# A nanobody against a bacterial DUF4872 domain-containing protein

The starting design was a 126-residue nanobody (VHH) seated against a helical face of a bacterial DUF4872 domain-containing protein.

Target sequence: MADTRQQGGLVKTSLESLALARAEKGPMSSKNLYYTLRKPNKMTDIKTAIVTAIRNNAAEYINPPITNIGYKGILKSSTEIVKWFKTSKDIENEFKTCAMLMEKAGTGGALFRNLYRDFLLESYEVLKLEKLKTGYEAFAAIASLWVAVSELFEKVSQTKDFKYIEQASDILKTISEKEKTVMELLAAI

Starting binder: QVQLQESGGGLVQAGGSLTLSCAVSGLLLSVNFFGWFRQAPGKEREFVAAINIDGRIRYYTDSVKGRFTISRDNAKNTVFLQMNSLKPEDTAVYYCAAFGASVRKLRKKVGGSAYWGQGTQVTVSS

The predicted pose of the binder on its target:
């Protein structure tokens, strides 16, 4: 515990600032993370706050107040990008912009999945619950899939080849299934 | 916990064929790829082939292109390596693997979350 605070503090401070800017209304709300880590009085309070934050975040992701966000929105996107490709009048610019926005604009792509992976890893070191280890390993794999989707959109922009949209669509379906399953697992901790 | 069990190895004459199977069980949340690696006596384990989890992207090391085919039966949770035109140089222990990293990153080094089978021996006689 002696030096994990200093490493975790630097990473957490940077990630906390980025999460507040990007996840203000999402199921990974920085308010739950911020509350958990801002005012720990003792280790038992910290453990309880972590569990509560993870459960609440997962429950909100699975059953959001708005339809077609979260994993259902990802699944819908897998069909919508195919329609978009077929109807677009400017594939090069539209898909280049989409790839850039997915990487940089905080739409919940790889950046947020990597931030949540890091939070789950730290939570595992504190709580030693095996579902948290399963969780951070799953989010590492999910983040890689989001990177792959962004790279495929860039290839679509460069080539206008439908096969890259098919590949991106299949990956989005996989992401939807993995995110649903991992959040259900985390809701039950 | 992903568990992998290889089968289908054996002794075969040069020019012959074998099909390796890998039975996959467990929770696949951290797995994006399945692959085959091999280790010849006195050598390091080397990449042979990989397939992504939906089965659409396949990758092969150069020495096996055109001779080996990786495939996956999602309904049976089984990964296959069809090996044709076998050469004595293909003699090795073949390992099934499940991993989350991209094949590009894995080629540089074996890392990240990776699960391995126990291996199955393939021996190609001249």
């Amino acid at each position: 515990m002696a030096d994990t605070r200093q490493q975790g503090g630097l990473v957490k401070t940077s990630l906390e600032s980025l999460a507040l800017a990007r996840a203000e209304k999402g199921p990974m709300s920085s308010k739950n993370l911020y509350y958990t880590l801002r005012k720990p009085n003792k280790m038992t309070d910290i453990k309880t706050a972590i569990v509560t934050a993870i459960r609440n975040n997962a429950a909100e992701y699975i059953n959001p107040p708005i339809t077609n966000i979260g994993y259902k929105g990802i699944l819908k996107s897998s069909t919508e990008i195919v329609k978009w490709f077929k109807t677009s009048k400017d594939i090069e610019n539209e898909f280049k912009t989409c790839a850039m926005l997915m990487e940089k604009a905080g739409t919940g792509g790889a950046l947020f999945r990597n931030l949540y992976r890091d939070f789950l890893l730290e939570s595992y070191e504190v709580l030693k619950l095996e579902k948290l280890k399963t969780g951070y390993e799953a989010f590492a794999a999910i983040a890689s899939l989001w990177v792959a989707v962004s790279e495929l959109f860039e290839k679509v922009s460069q080539t206008k080849d439908f096969k890259y949209i098919e590949q991106a669509s299949d990956i989005l379906k996989t992401i939807s299934e993995k995110e649903k399953t991992v959040m259900e697992l985390l809701a039950a901790i | 916990q992903v568990q992998l069990q290889e089968s289908g190895g054996g002794l075969v004459q040069a020019g012959g064929s074998l099909t390796l199977s890998c039975a996959v069980s467990g929770l696949l949340l951290s797995v994006n790829f399945f692959g085959w690696f091999r280790q010849a006596p006195g050598k390091e384990r080397e990449f042979v082939a990989a397939i992504n989890i939906d089965g659409r992207i396949r990758y092969y090391t150069d020495s096996v292109k055109g001779r080996f085919t990786i495939s996956r039966d999602n309904a049976k949770n089984t990964v296959f390596l069809q090996m044709n035109s076998l050469k004595p140089e293909d003699t090795a222990v073949y390992y099934c693997a499940a991993f989350g990293a991209s094949v590009r990153k894995l080629r540089k080094k074996v890392g990240g979350s990776a699960y391995w089978g126990q291996g199955t021996q393939v021996t190609v006689s001249s």

All structures were computer models, and all effects on binding were predicted from them rather than measured. Numbering is sequential along each chain; residues named here from 134 upward are the target's, and the rest are the binder's.

In CDR1, L29 lay against target A138, K178, T181 and V182, while L28, L29 and V31 made backbone hydrogen bonds to K178. S30 rested on target E137, and N32 met A141 and L145, hydrogen bonding to the A141 backbone. In CDR2, I57 touched target Q167, R56 formed a salt bridge with D170, and D54 sat near that same acid. Each variant was built on the best design so far, the baseline.

## 1. L29N and Y115H

L29N replaced the leucine lying against target A138 and V182, and Y115H a CDR3 tyrosine that grazed E137. Against the baseline, predicted binding was worse. Neither new residue held a contact, and the pose shifted, gaining a salt bridge from R104 to target E151 but losing the L28 and S30 contacts. Losing leucine's nonpolar packing was the likeliest cause.

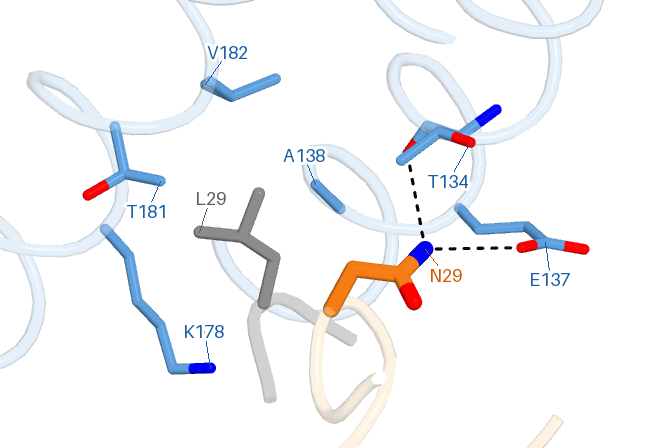
L29N near target A138, K178 and V182, with the old side chain gray, the new one orange and target residues blue. Each close-up shows one of several predicted models, with close polar atoms joined by dashes; a bond that most other predictions lack is treated as absent in the text.

## 2. L29P, D54E and G100A

This variant changed the same leucine, the aspartate near target D170, and a glycine skimming S144. For binding, the combination was predicted to be very harmful. The model could not place the binder reliably. Proline may have distorted CDR1, although its effect was not isolated.

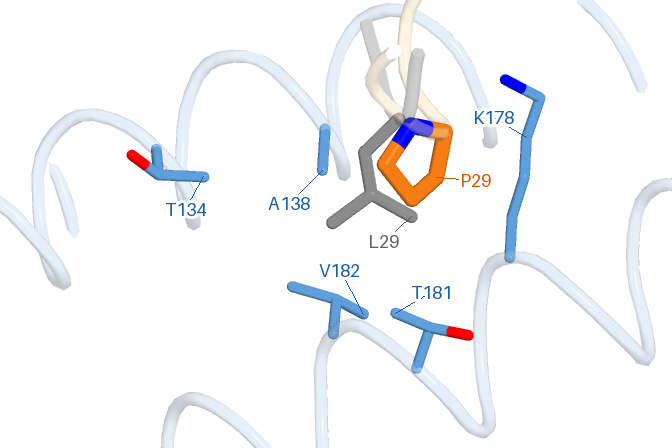
L29P overlaid on the baseline pose, near target A138, K178 and V182.

## 3. L29Q, N32Q and S113Y

Glutamine replaced both L29, beside target V182, and N32, bonded to A141; S113Y altered a position without steady contacts. This binder was a far weaker predicted hit than the baseline. Its placement was uncertain, plausibly because two CDR1 anchors were disturbed together.

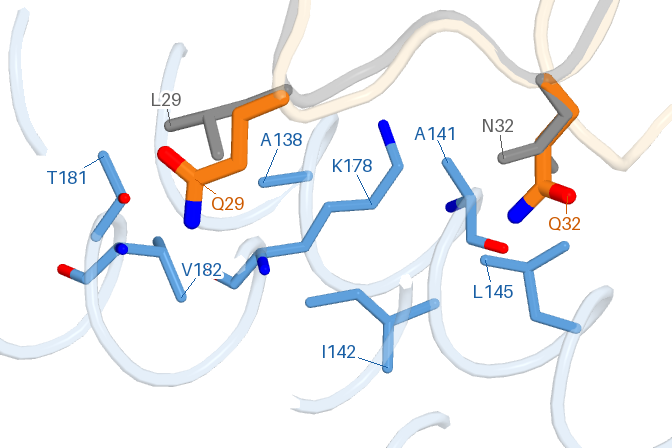
N32Q and L29Q overlaid on the baseline pose, near target A141, L145 and V182.

## 4. D54T, A101D and A114N

D54T removed the acid facing target D170, while A101D and A114N replaced alanines that had no stable partner. In the model, these replacements likely made a tighter binder, and they entered the baseline. T54 lay against D170 and hydrogen bonded to it, D101 only brushed S144, and N114 stayed free. Trading charge repulsion for a hydrogen bond seemed the best explanation, though D54T was never tested alone.

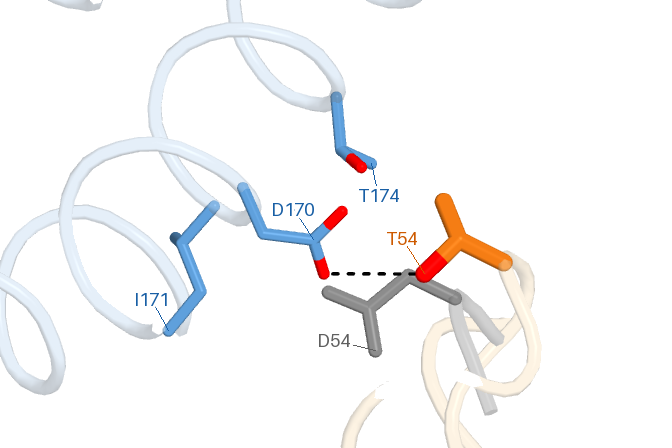
D54T beside target D170, I171 and T174.

## 5. N32F, R56H and Y115K

Before these replacements, N32 bonded to target A141, R56 paired with D170 and Y115 grazed E137. By prediction, the set probably impaired binding severely. No dependable pose emerged. Giving up a hydrogen bond and a salt bridge together could account for that.

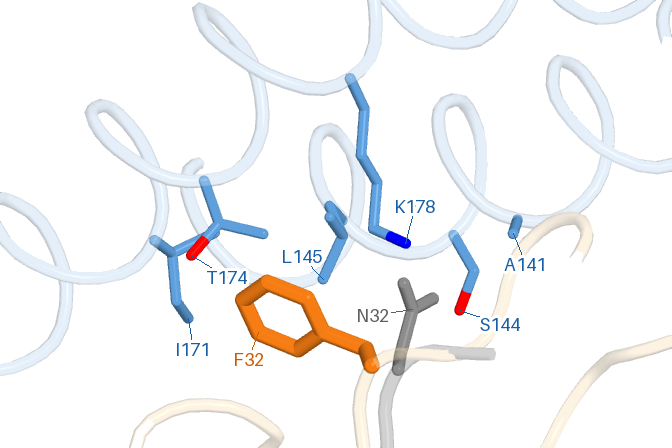
N32F overlaid on the baseline pose, near target A141, L145 and K178.

## 6. N32V and D101Q

N32V replaced the amide bonded to target A141, and D101Q an acid lightly touching S144. The computed result was worse than the baseline. V32 still met A141 and L145 but lacked the hydrogen bond, while Q101 remained marginal. This suggested that packing alone could not substitute for asparagine's polar contact.

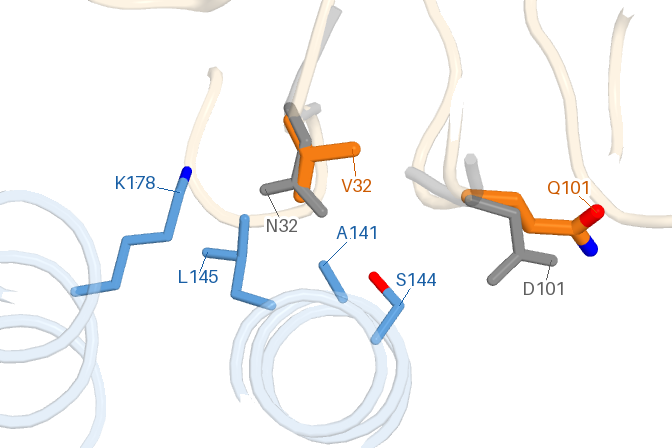
N32V and D101Q with target A141, S144 and L145.

## 7. I57M, D101N and Y115F

In the baseline, I57 rested on target Q167 and I171, while D101 and Y115 skimmed S144 and E137. For predicted binding, replacing them was inconsequential, and the baseline stood. M57 kept both partners, so methionine appeared an adequate substitute. The faint contacts at 101 and 115 vanished without evident cost.

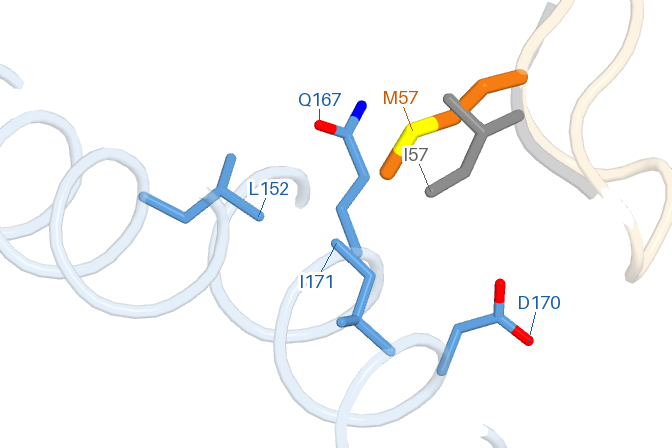
I57M beside target Q167 and I171.

## 8. I57F, G100E and D101R

These replacements affected I57, against target Q167 and I171, G100, whose backbone now bonded to S144, and the peripheral D101. The resulting binder was a far weaker computed hit than the baseline. The pose moved: F57 exchanged I171 for D170, E100 met A141 without the S144 bond, and R56 lost its salt bridge. Added bulk may have pushed the loops out of register.

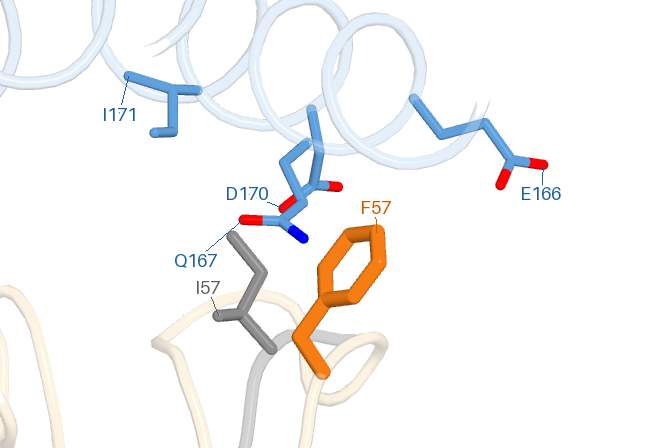
I57F with target Q167, D170 and I171.

## 9. L27Q and N32F

L27Q changed a leucine just reaching target T134, and N32F the asparagine on A141 and L145. The model indicated a much looser binder than the baseline. It found no convincing placement. Since L27 made so little contact, the bulky ring at 32, unable to hydrogen bond, was the stronger suspect.

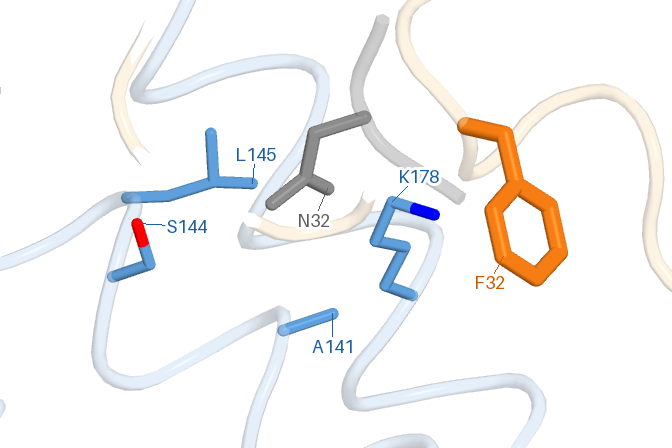
N32F overlaid on the baseline pose, near target A141, S144 and L145.

## 10. L29F, K109F and G112N

L29 occupied the patch around target A138 and V182, K109 had no steady partner, and G112 brushed E137. Replacing them probably made no difference to predicted binding, so the baseline remained. F29 kept the backbone bond to K178 and reached T134 and L185; F109 and N112 held no contacts. The patch apparently accepted a larger hydrophobe, with no net gain in this combination.

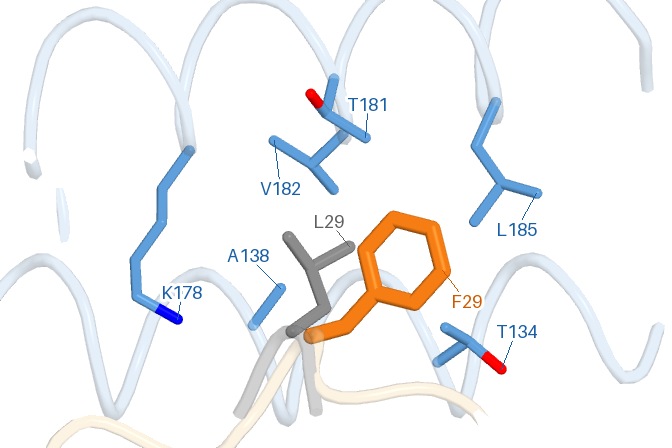
L29F among target T134, A138, T181, V182 and L185.

## 11. N32Q, G100S and Y115T

Here N32 and G100, hydrogen bonded to target A141 and S144 respectively, changed along with Y115, near E137. Relative to the baseline, the prediction was far worse. The binder had no trustworthy pose. As in variant 3, glutamine's extra methylene may have misplaced the amide at 32.

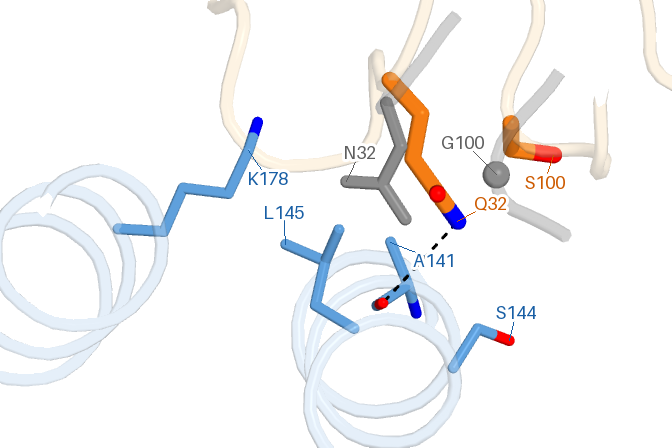
N32Q and G100S with target A141, S144 and L145.

## 12. L29K and D101A

L29K replaced the leucine against target K178 and V182, and D101A the acid grazing S144. The expected effect on binding was very harmful. No clear arrangement was found. Lysine would bring charge onto a largely nonpolar patch beside the positive K178, a plausible reason.

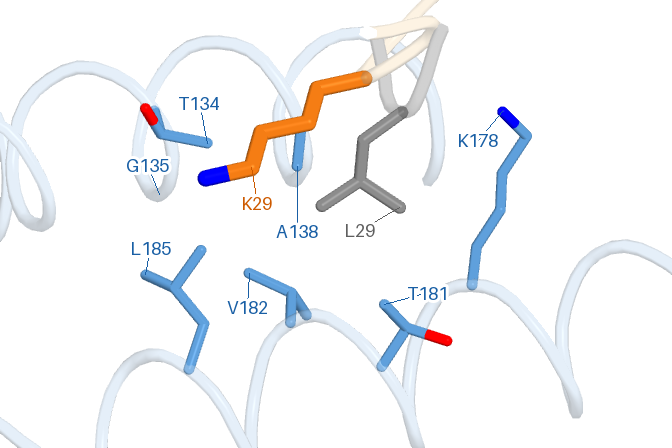
L29K overlaid on the baseline pose, near target A138, K178 and V182.

## 13. L28Y, I57L and G100H

In this baseline, L28 only skimmed target K178, I57 met Q167 and I171, and G100 bonded to S144. The binder with all three replaced was a weaker predicted hit. Yet those contacts survived, and H100 added packing against A141. The contacts did not explain the loss.

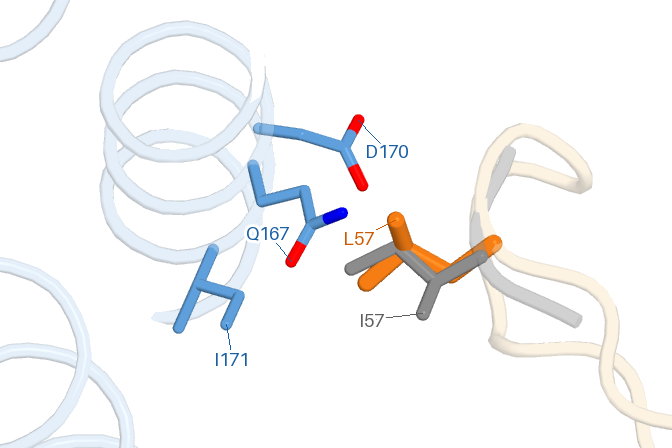
I57L beside target Q167, D170 and I171.

## 14. L29E, N32W and I57K

Charged residues replaced L29, on target V182, and I57, on I171, while tryptophan replaced N32, on A141. The computation pointed to a much looser binder than the baseline. The pose was unresolved, perhaps because three contact points had changed character at once.

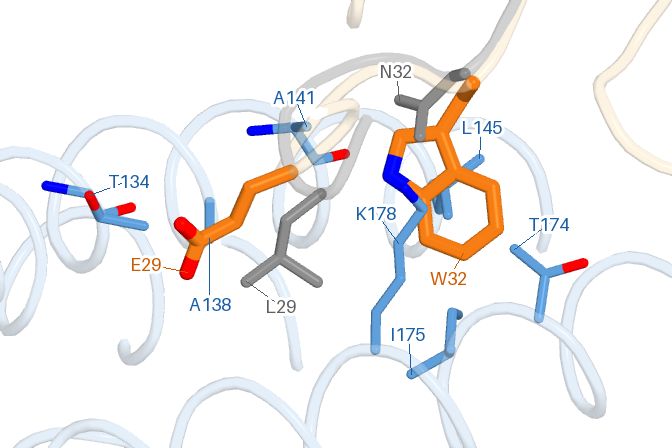
N32W and L29E overlaid on the baseline pose, near target A138, A141 and K178.

## 15. L29G and N32I

L29G removed the side chain lying on target A138 and V182, and N32I the amide bonded to A141. According to the model, the pair probably impaired binding greatly. No reliable complex formed, consistent with losing both nonpolar packing and a hydrogen bond.

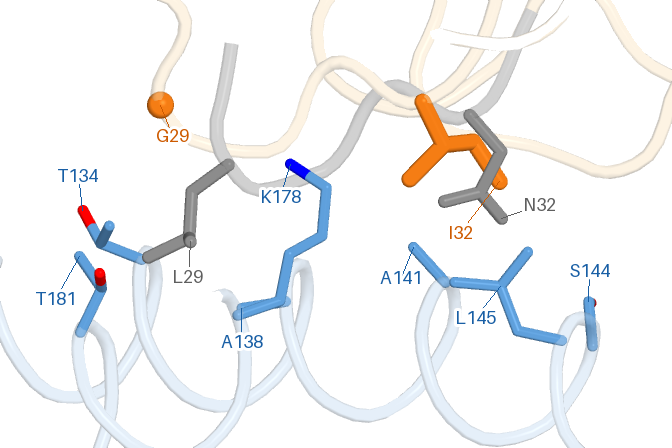
L29G and N32I with target A138, A141, L145 and K178.

## 16. V31I and I53L

V31I enlarged a residue whose backbone bonded to target K178, and I53L reshaped one with no lasting contact. Compared with the baseline, predicted binding was better, and both were carried forward. I31 kept the bond, and L53 just reached T174 and K178. A snugger fit was possible, but such small contact changes offered little explanation.

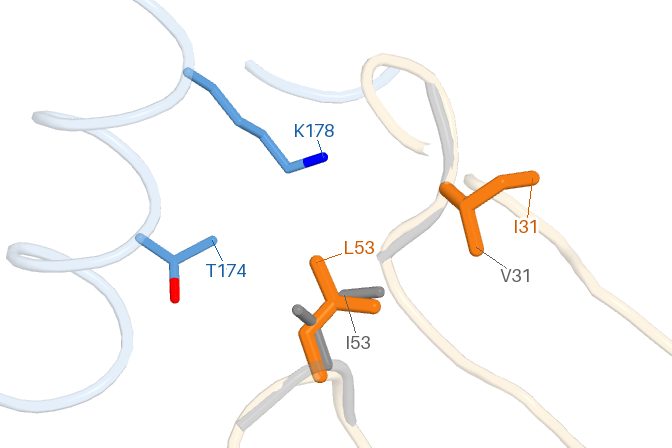
V31I and I53L near target T174 and K178.

## 17. G100A, D101S and S113V

By now G100 only brushed target A141 and S144, D101 grazed S144, and S113 had no steady partner. For binding, these replacements were predicted to be beneficial, and they joined the baseline. A100 settled against A141 with a backbone hydrogen bond to S144; S101 stayed marginal and V113 free. A methyl group may have filled a small gap. G100A had also appeared in variant 2, where its companions could have masked any benefit.

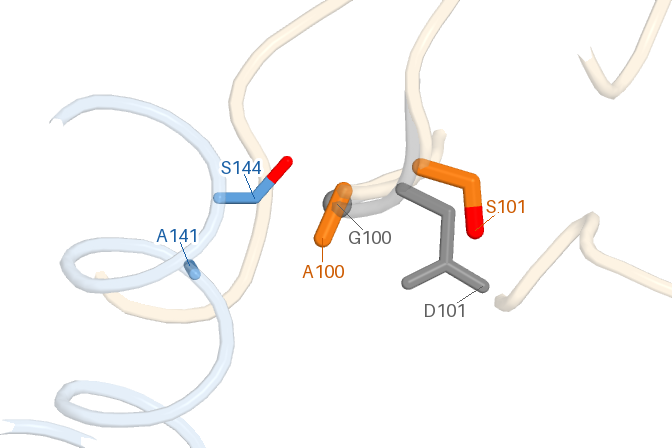
G100A and D101S beside target A141 and S144.

## 18. N32F, A100F and S102T

Phenylalanines replaced N32 and A100, both against target A141, and S102T altered a serine skimming S144. This binder was a far weaker modelled hit than the baseline. It could not be positioned with confidence; two rings probably crowded the surface around A141.

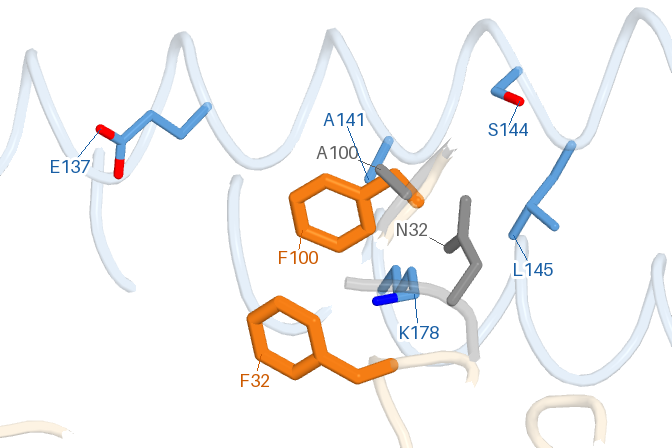
A100F and N32F overlaid on the baseline pose, near target A141, S144 and L145.

## What this target wants from a binder

The best design was variant 17, predicted to bind far better than the start, with a confidently modelled interface. Relative to the start, it carried V31I, I53L, D54T, G100A, A101S, S113V and A114N.

Final binder: QVQLQESGGGLVQAGGSLTLSCAVSGLLLSINFFGWFRQAPGKEREFVAAINLTGRIRYYTDSVKGRFTISRDNAKNTVFLQMNSLKPEDTAVYYCAAFASSVRKLRKKVGGVNYWGQGTQVTVSS

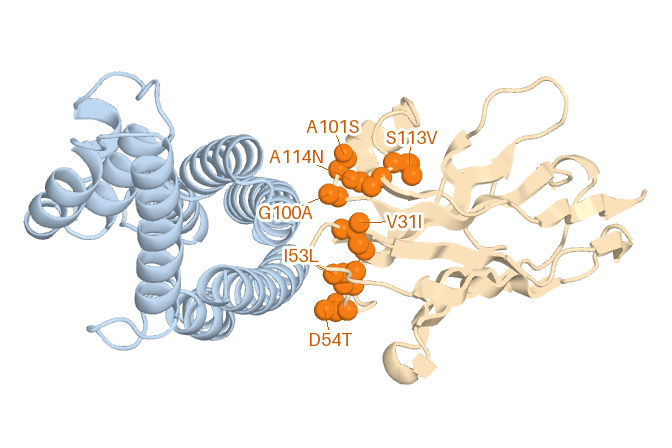
The final complex, with the target pale blue, the binder pale orange and side chains that differ from the start as orange spheres.

In CDR1, the predictions favored a hydrophobe at 29, leucine or phenylalanine, against target A138, T181 and V182, with the loop backbone bonded to K178. They favored asparagine at 32, bonded to the A141 backbone: every variant replacing it fared worse, although each carried other replacements too.

In CDR2, they favored neutral hydrogen bonding partners for target D170, supplied in the final design by T54 and N52. R56 still lay against D170, but without its salt bridge and near the like-charged K173. Position 57 suited isoleucine or methionine against Q167 and I171.

In CDR3, they favored alanine at 100 against target A141 and S144. R104 added a salt bridge to E151, despite the nearby positive K155.

The predictions argued against polar or charged residues, glycine or proline at 29, any departure from asparagine at 32 and, more tentatively, an acid at 54 or anything larger than alanine at 100.